The target is a MerR-family transcriptional regulator from Actinomycetota, a DNA-binding protein. The binding site combines an extended loop near its N terminus with the adjoining helices and a short stretch of strand.

Target sequence: MSPLPFDDPAAPLYSVGQVAGMLAVQPAFLRRLDTHAVVSPARSDGGQRRYSRHQVEQLQQVCALVDEGVTLPGVRHVLGLRARVAELEAEVARLRRR

The starting design is an 80-residue helical minibinder: SLPIPELLSKIYDEFLDFLKENGVKVSGWEAYKKFPHIARVLSESVSVDALFEELKKIVPSVSDKAKREFAEKIIRVINA

Predicted structure:
């Protein structure tokens, strides 16, 4: 029997209510993050937001930054810069292995 | 049968209920951090025994009976 793809970090799994419970935040906060393009989850066939495991981890970073007093535009910039650093580090690793 | 992402989300809710029913007092983040271990086991094997062994690691305070009943329930949900 082939392995099931249950551990896909990009699969859109978790509802707004589930993620709000995980992070101890209001669902409205998560919706505001989507509206401001900070973290934008996929939509189910019924239009419900579905967050992946990767996005839950991003949202945890968002919560930490907001707790430090970073504005939402600032949070977007931090997440974008962190993604770029990760890309560059992966590229350096690939080049070092060649 | 449910699409794979919806099925796994349902399994997550069953896991939260299992923790609550068995008096495991953890934050939402702590409960979430335990769940990837279950997802990994299920991605490797759809097996009551494999899930039971993982539950022994992540919720040692829960009785073996309750762990096995939960594992059997999850496998039934997957196979439904």
């Amino acid at each position: 029997m082939s392995p099931l793809p249950f551990d896909d970090p990009a699969a859109p799994l978790y509802s707004v209510g589930q993620v709000a419970g995980m992070l101890a935040v209001q669902p409205a906060f998560l919706r505001r993050l989507d509206t401001h393009a900070v973290v934008s989850p996929a939509r189910s066939d019924g239009g419900q937001r579905r967050y992946s495991r990767h996005q839950v981890e991003q949202l945890q970073q968002v919560c930490a930054l907001v707790d430090e007093g970073v504005t939402l535009p600032g949070v977007r910039h931090v997440l974008g810069l962190r993604a770029r650093v990760a890309e560059l580090e992966a590229e350096v690793a690939r080049l070092r292995r060649r | 049968s449910l699409p794979i992402p919806e099925l796994l989300s349902k399994i997550y809710d069953e896991f939260l209920d299992f923790l609550k029913e068995n008096g495991v007092k953890v934050s939402g983040w702590e409960a979430y951090k335990k769940f990837p271990h279950i997802a990994r086991v299920l991605s490797e094997s759809v097996s009551v025994d494999a899930l039971f062994e993982e539950l022994k690691k992540i919720v040692p305070s829960v009785s073996d009976k309750a762990k096995r009943e939960f594992a059997e329930k999850i496998i039934r949900v997957i196979n439904a």

The target's loop presents Phe6, Leu13 and Tyr14, while its helices contribute Met22, Leu23 and Val56. Polar and charged target residues, including Gln18, Arg50, Arg53 and Glu57, border this largely hydrophobic surface. All structures described here are models, and every effect on binding is calculated rather than measured.

## Step 1: Position 29

Substituting Trp29 to Phe in the binder's second helix lowers predicted affinity. Trp29 lies against target Leu23, Val56 and Gln60, and its backbone hydrogen-bonds to that of target Met22. Phe preserves the backbone bond but no longer reaches Val56, and some first-helix contacts with target Phe6 and Arg50 also disappear. The larger indole probably covers this patch more completely, and Trp29 is retained.

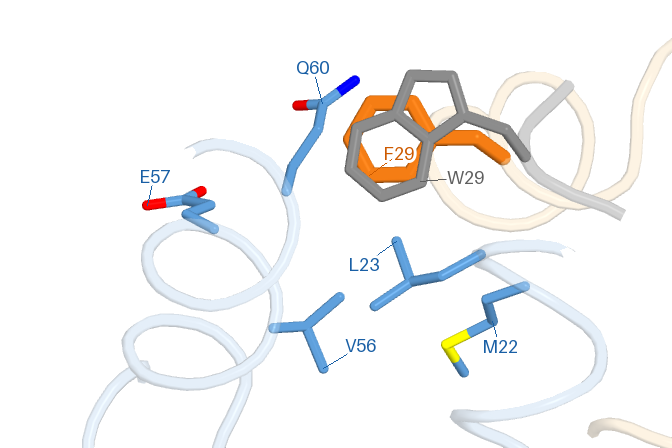
Binder Trp29 to Phe, with the old side chain in gray, the new one in orange, and target Met22, Leu23, Val56, Glu57 and Gln60 in blue. Only one of the repeated predictions is pictured each time, with dashes for its possible hydrogen bonds; only those that persist from model to model count as bonds in the text.

## Step 2: Position 32

Tyr32 to Phe, also in the second helix, gives a better predicted binder. Both rings contact target Tyr14, Met22 and Val56. Removing the hydroxyl sacrifices a hydrogen bond to target Glu57, but Phe now rests against that residue and target Arg53, while binder Trp29 loses touch with Val56. The ring's packing therefore seems to matter more than the hydrogen bond. Phe32 enters the parent sequence, the best design so far, on which each new step builds.

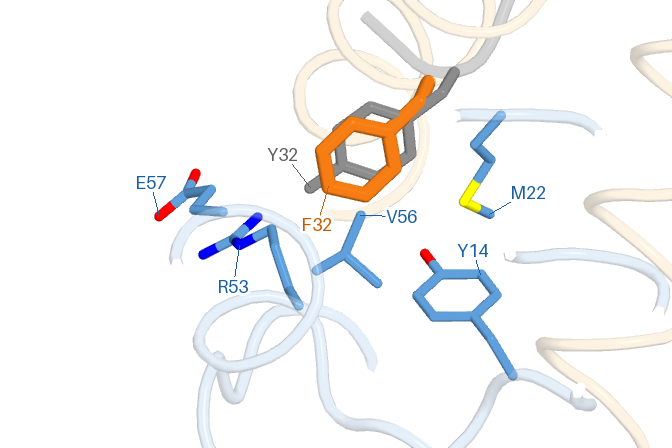
Binder Tyr32 to Phe among target Tyr14, Met22, Arg53, Val56 and Glu57.

## Step 3: Positions 36 and 72

With Pro36 to Asn and Glu72 to Arg made together, predicted binding is stronger. Pro36, in the second helix, sits against target Arg53, whereas Asn only grazes target Asp7, Tyr14 and Arg53. Position 72, in the fourth helix, has no lasting contact with the target in either form. Elsewhere, binder Pro5, Leu8 and Trp29 gain contacts with target Arg50, Tyr14 and Val56, respectively, and binder Phe32 loses its contact with Glu57. Removing a proline may let the helix settle more favorably, but the two effects cannot be separated. Both substitutions are carried forward.

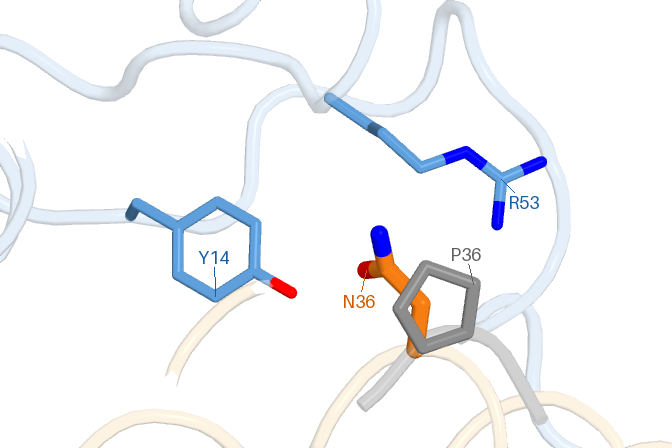
Binder Pro36 to Asn beside target Tyr14 and Arg53.

## Step 4: Position 32

Phe32 to Ile is predicted to be very harmful. In the parent sequence, the ring touches target Tyr14, Met22, Arg53 and Val56. The variant cannot be placed reliably on the target, so its contacts are unknown. A plausible reading is that a shorter, β-branched side chain cannot fill a space suited to a flat aromatic ring, despite being hydrophobic. Phe32 stays.

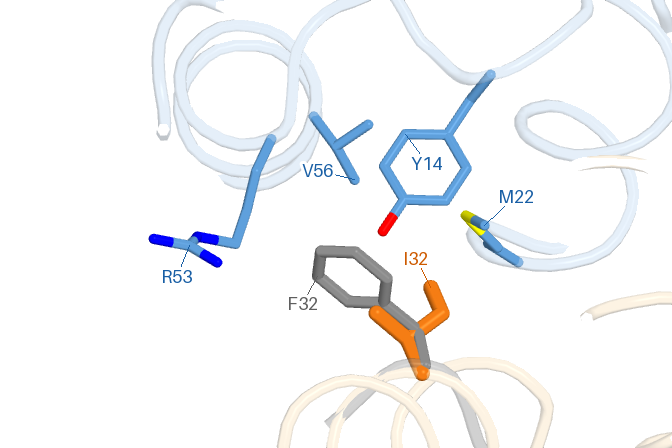
The site of binder Phe32 to Ile, with target Tyr14, Met22, Arg53 and Val56.

## Step 5: Positions 32 and 36

Combining Phe32 to Ile with Asn36 to Ala yields a far poorer predicted binder. Again, no dependable model of the complex emerges. Because Ile32 alone causes a large loss, this step says little about position 36, except that helix-favoring Ala does not rescue the design. Neither substitution is kept.

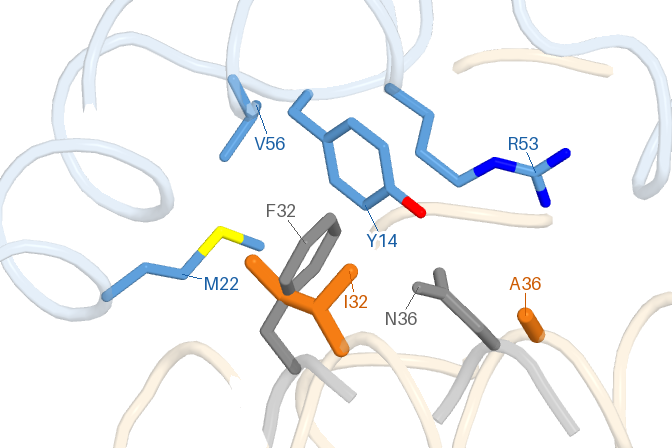
The sites of binder Phe32 to Ile and Asn36 to Ala, with target Tyr14, Met22, Arg53 and Val56.

## Step 6: Position 46

Val46 to Ser, in a binder loop, leaves predicted affinity essentially unchanged. Val only brushes target Met1, and the smaller, polar Ser makes no persistent contact. A glancing interaction with a chain terminus probably contributes little. The parent sequence keeps Val46.

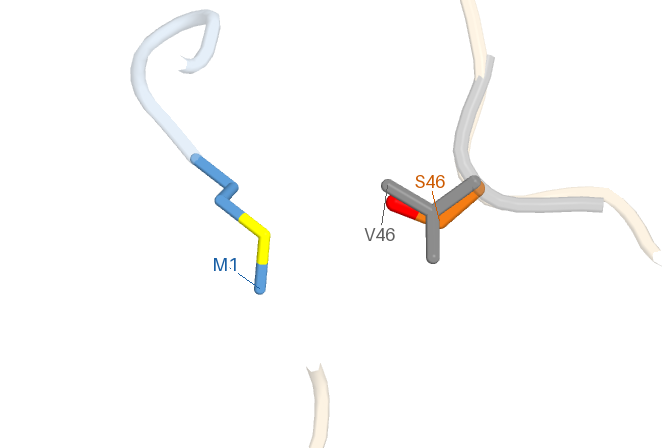
Binder Val46 to Ser near target Met1.

## Step 7: Position 8

Predicted affinity is higher after Leu8 to His in the first helix. His contacts the same target residues as Leu: Phe6, Leu13 and Tyr14. The gains appear nearby, where target Arg50 forms a salt bridge with binder Glu6 and hydrogen bonds with binder Ser9 and the backbone of binder Pro5. Binder Phe35, meanwhile, loses contact with target Tyr14. The flat imidazole may suit its aromatic neighbors and seat the helix better against Arg50. His8 joins the parent sequence.

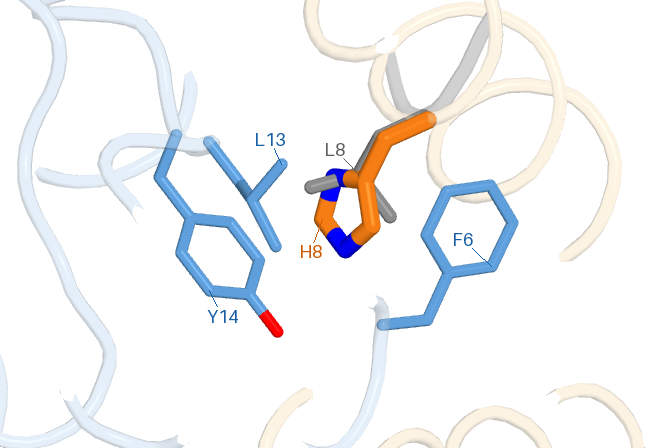
Binder Leu8 to His against target Phe6, Leu13 and Tyr14.

## Step 8: Position 39

Ala39 to Tyr, in the second helix, weakens predicted binding. Ala already touches target Phe6, and the much larger Tyr finds no additional partner. Binder Val46 and Asn79 pick up contacts with target Met1, but binder Leu7 separates from Phe6. Hydrogen bonds from binder Ser9 to target Gln18 and from binder Asn36 to target Arg53 are also lost. The added bulk seems to disturb a closely fitted region, and Ala39 is retained.

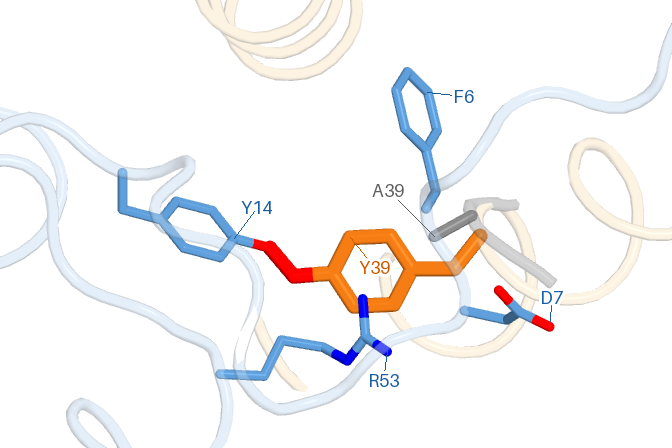
Binder Ala39 to Tyr with target Phe6, Asp7, Tyr14 and Arg53.

## Step 9: Position 28

Gly28 to Trp, in the second helix, makes a poorer predicted binder. Gly scarcely meets target Gly21 and Met22, whereas Trp spreads over target Met22, Leu23, Val56 and Gln60. This is the patch already served by binder Trp29, which loses its backbone hydrogen bond to Met22 and its contact with Leu23. Binder Tyr12 also parts from target Gln18. The two indoles appear to compete for one surface, so the new contacts come at the expense of existing ones. Gly28 stays.

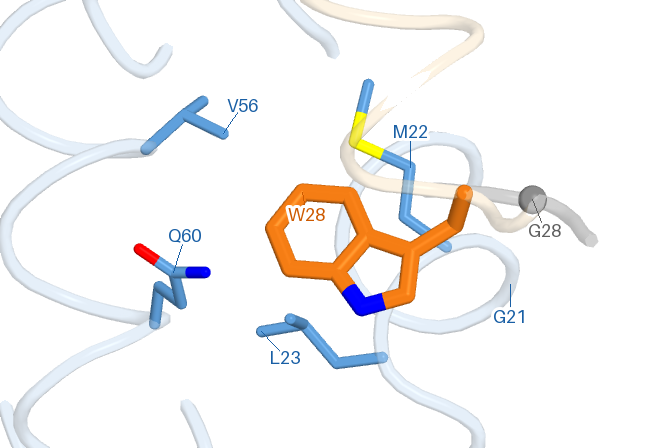
Binder Gly28 to Trp alongside target Gly21, Met22, Leu23, Val56 and Gln60.

## Step 10: Positions 8 and 43

When His8 to Asp is paired with Ser43 to Thr, predicted binding is much weaker. Asp8 keeps target Phe6 and Leu13 as neighbors but trades target Tyr14 for target Pro5. In the second helix, Thr43 rests on target Asp7, where Ser only skimmed the target's loop. The binder's own Pro5 loses both its hydrogen bond and its packing with target Arg50, and binder Leu7 leaves Phe6, although binder Phe35 regains Tyr14. Placing a carboxylate among hydrophobic residues is a likely cost, but a contribution from Thr43 cannot be excluded. Both substitutions are discarded.

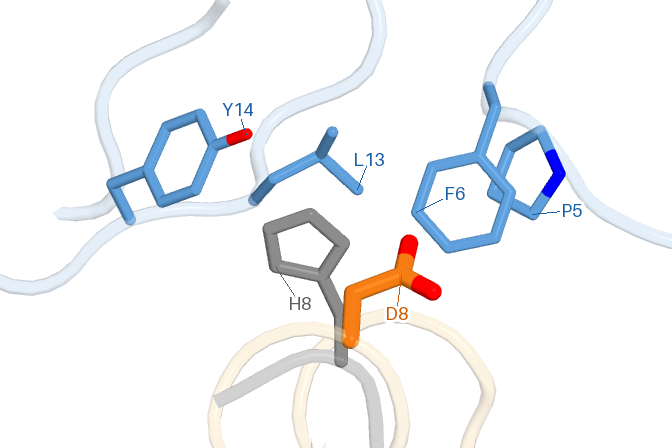
Binder His8 to Asp with target Pro5, Phe6, Leu13 and Tyr14.

## Step 11: Positions 32 and 40

Phe32 to Tyr together with Arg40 to Ala is predicted to be harmless, with no clear gain. Tyr restores the hydrogen bond to target Glu57 and gives up contact with target Arg53. Further along the second helix, Ala40 retains little of the contact Arg made with target Asp7, while binder Ser43 gains hydrogen bonds to the backbone of target Leu4, Phe6 and Asp7. Since Phe was favored over Tyr in step 2, these new bonds may offset a loss at position 32, though Ala40 is not examined alone. The parent sequence is unchanged.

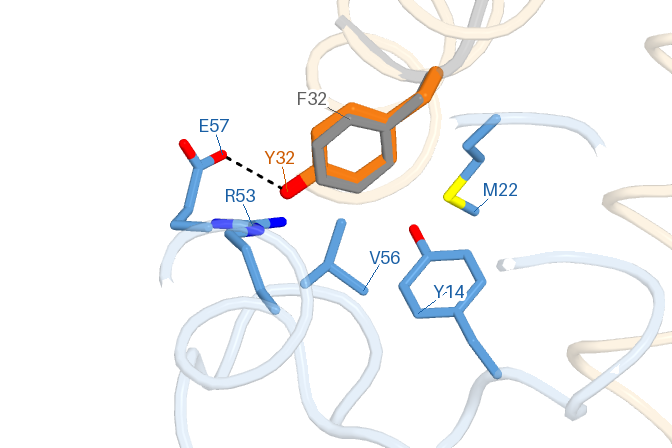
Binder Phe32 to Tyr among target Tyr14, Met22, Arg53, Val56 and Glu57.

## Step 12: Position 5

Pro5 to Glu, in the binder's first helix, gives about the same predicted affinity. Like Pro, Glu lies against target Arg50 and hydrogen-bonds to it through the backbone, and it also reaches target Leu13. No salt bridge to Arg50 appears from this position, which may explain why the added charge brings no benefit. Binder Pro5 is kept.

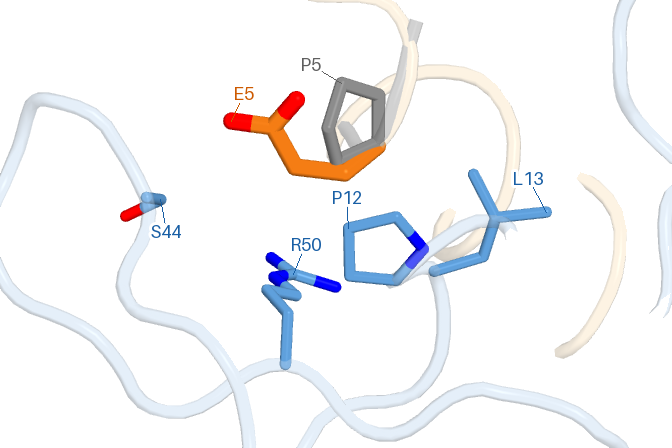
Binder Pro5 to Glu near target Pro12, Leu13, Ser44 and Arg50.

## Step 13: Position 5

Predicted binding hardly changes with binder Pro5 to Tyr. The ring contacts target Leu13, Ser44 and Arg50, and binder Ile4 gains a contact with target Phe6, but the backbone hydrogen bond to Arg50 is lost. These changes may cancel, or the position may simply be permissive. The substitution is not adopted.

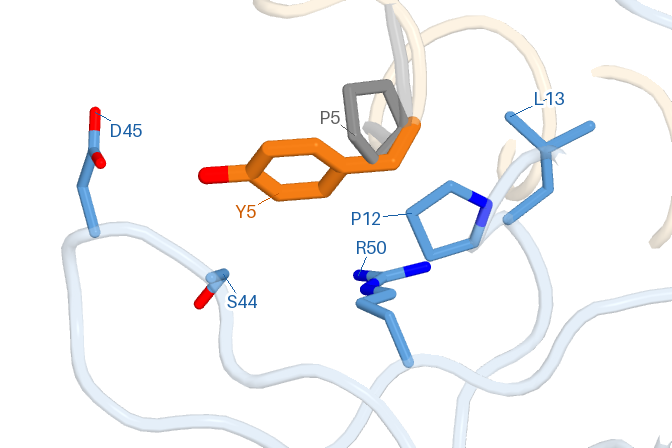
Binder Pro5 to Tyr near target Pro12, Leu13, Ser44, Asp45 and Arg50.

## Step 14: Position 6

Glu6 to Asp, in the first helix, produces a comparable predicted binder. Both carboxylates form a salt bridge with target Arg50, suggesting that the pairing can accommodate a side chain shorter by one methylene. Glu6 remains.

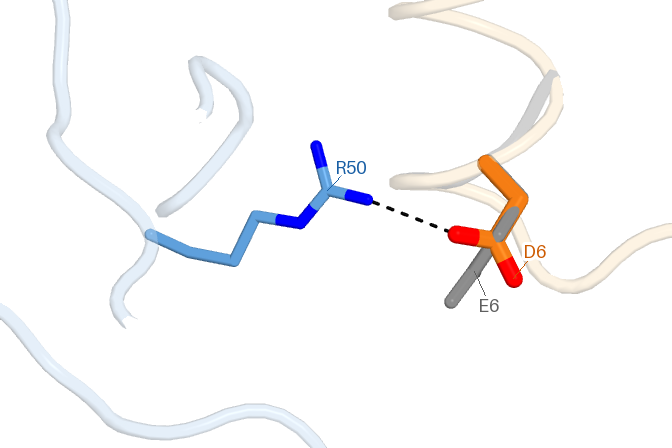
Binder Glu6 to Asp beside target Arg50.

## Step 15: Position 40

The substitution Arg40 to Lys is predicted to be neutral. Either side chain extends from the second helix to lie against target Asp7. Both are long and positively charged, and the guanidinium group appears to offer nothing special here. The parent sequence retains Arg40.

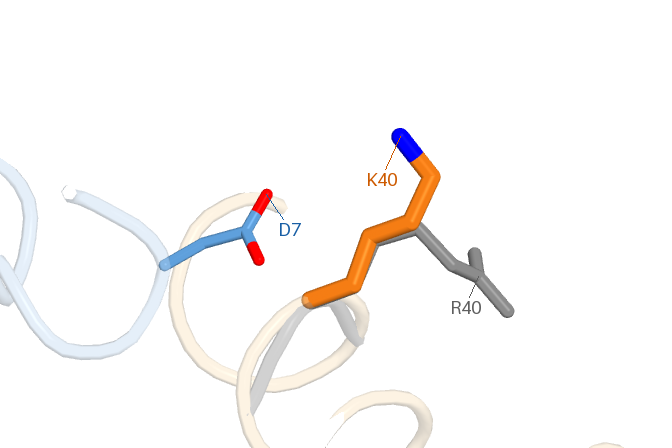
Binder Arg40 to Lys beside target Asp7.

## Step 16: Position 33

After Lys33 to Val in the second helix, predicted affinity is much as before. Lys forms a salt bridge with target Glu57, whereas Val has no stable contact with the target. Such ion pairs often yield little net energy when water competes for both charges, which may be the case here. Lys33 is kept.

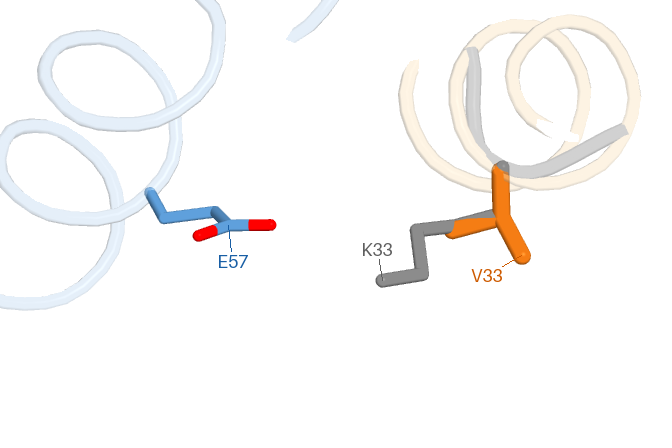
Binder Lys33 to Val near target Glu57.

## The resulting design

The best design is the one reached in step 7. It carries Leu8 to His, Tyr32 to Phe, Pro36 to Asn and Glu72 to Arg, and is a far better predicted binder than the starting design, with a confidently modelled interface.

Final sequence: SLPIPELHSKIYDEFLDFLKENGVKVSGWEAFKKFNHIARVLSESVSVDALFEELKKIVPSVSDKAKREFARKIIRVINA

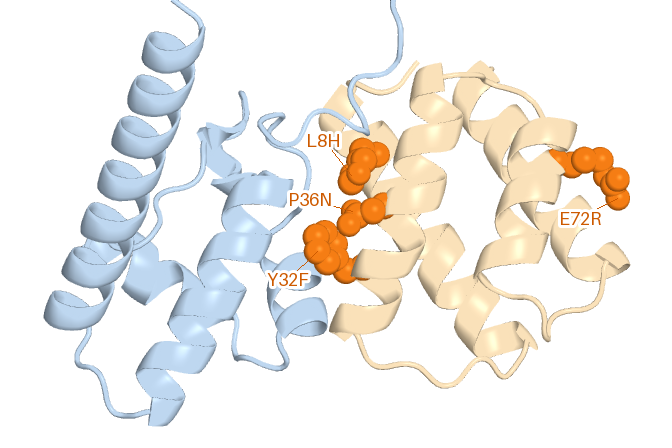
The whole final complex, with the target in pale blue, the binder in pale orange and the side chains that differ from the start as orange spheres.

The predictions favor a binder that engages this target mainly through two helices. In the first, His is preferred to Leu at position 8, against target Phe6, Leu13 and Tyr14. Binder Leu7 and Ile11 help enclose Phe6, binder Tyr12 covers Tyr14 and Met22, and binder Ser9 and Asp13 hydrogen-bond to target Gln18, although these positions are not varied. Either acidic residue at position 6 pairs with target Arg50. In the second helix, the predictions favor Trp at position 29 and an aromatic ring, preferably Phe, at position 32, with small residues at positions 28 and 39. Asn36 and Arg72 are supported only as a pair, while positions 5, 33, 40 and 46 tolerate the replacements tried.

The predictions argue against shrinking the ring at position 29, replacing the ring at position 32 with a branched aliphatic side chain, or adding large aromatics at positions 28 and 39. A negative charge at position 8 is probably also best avoided.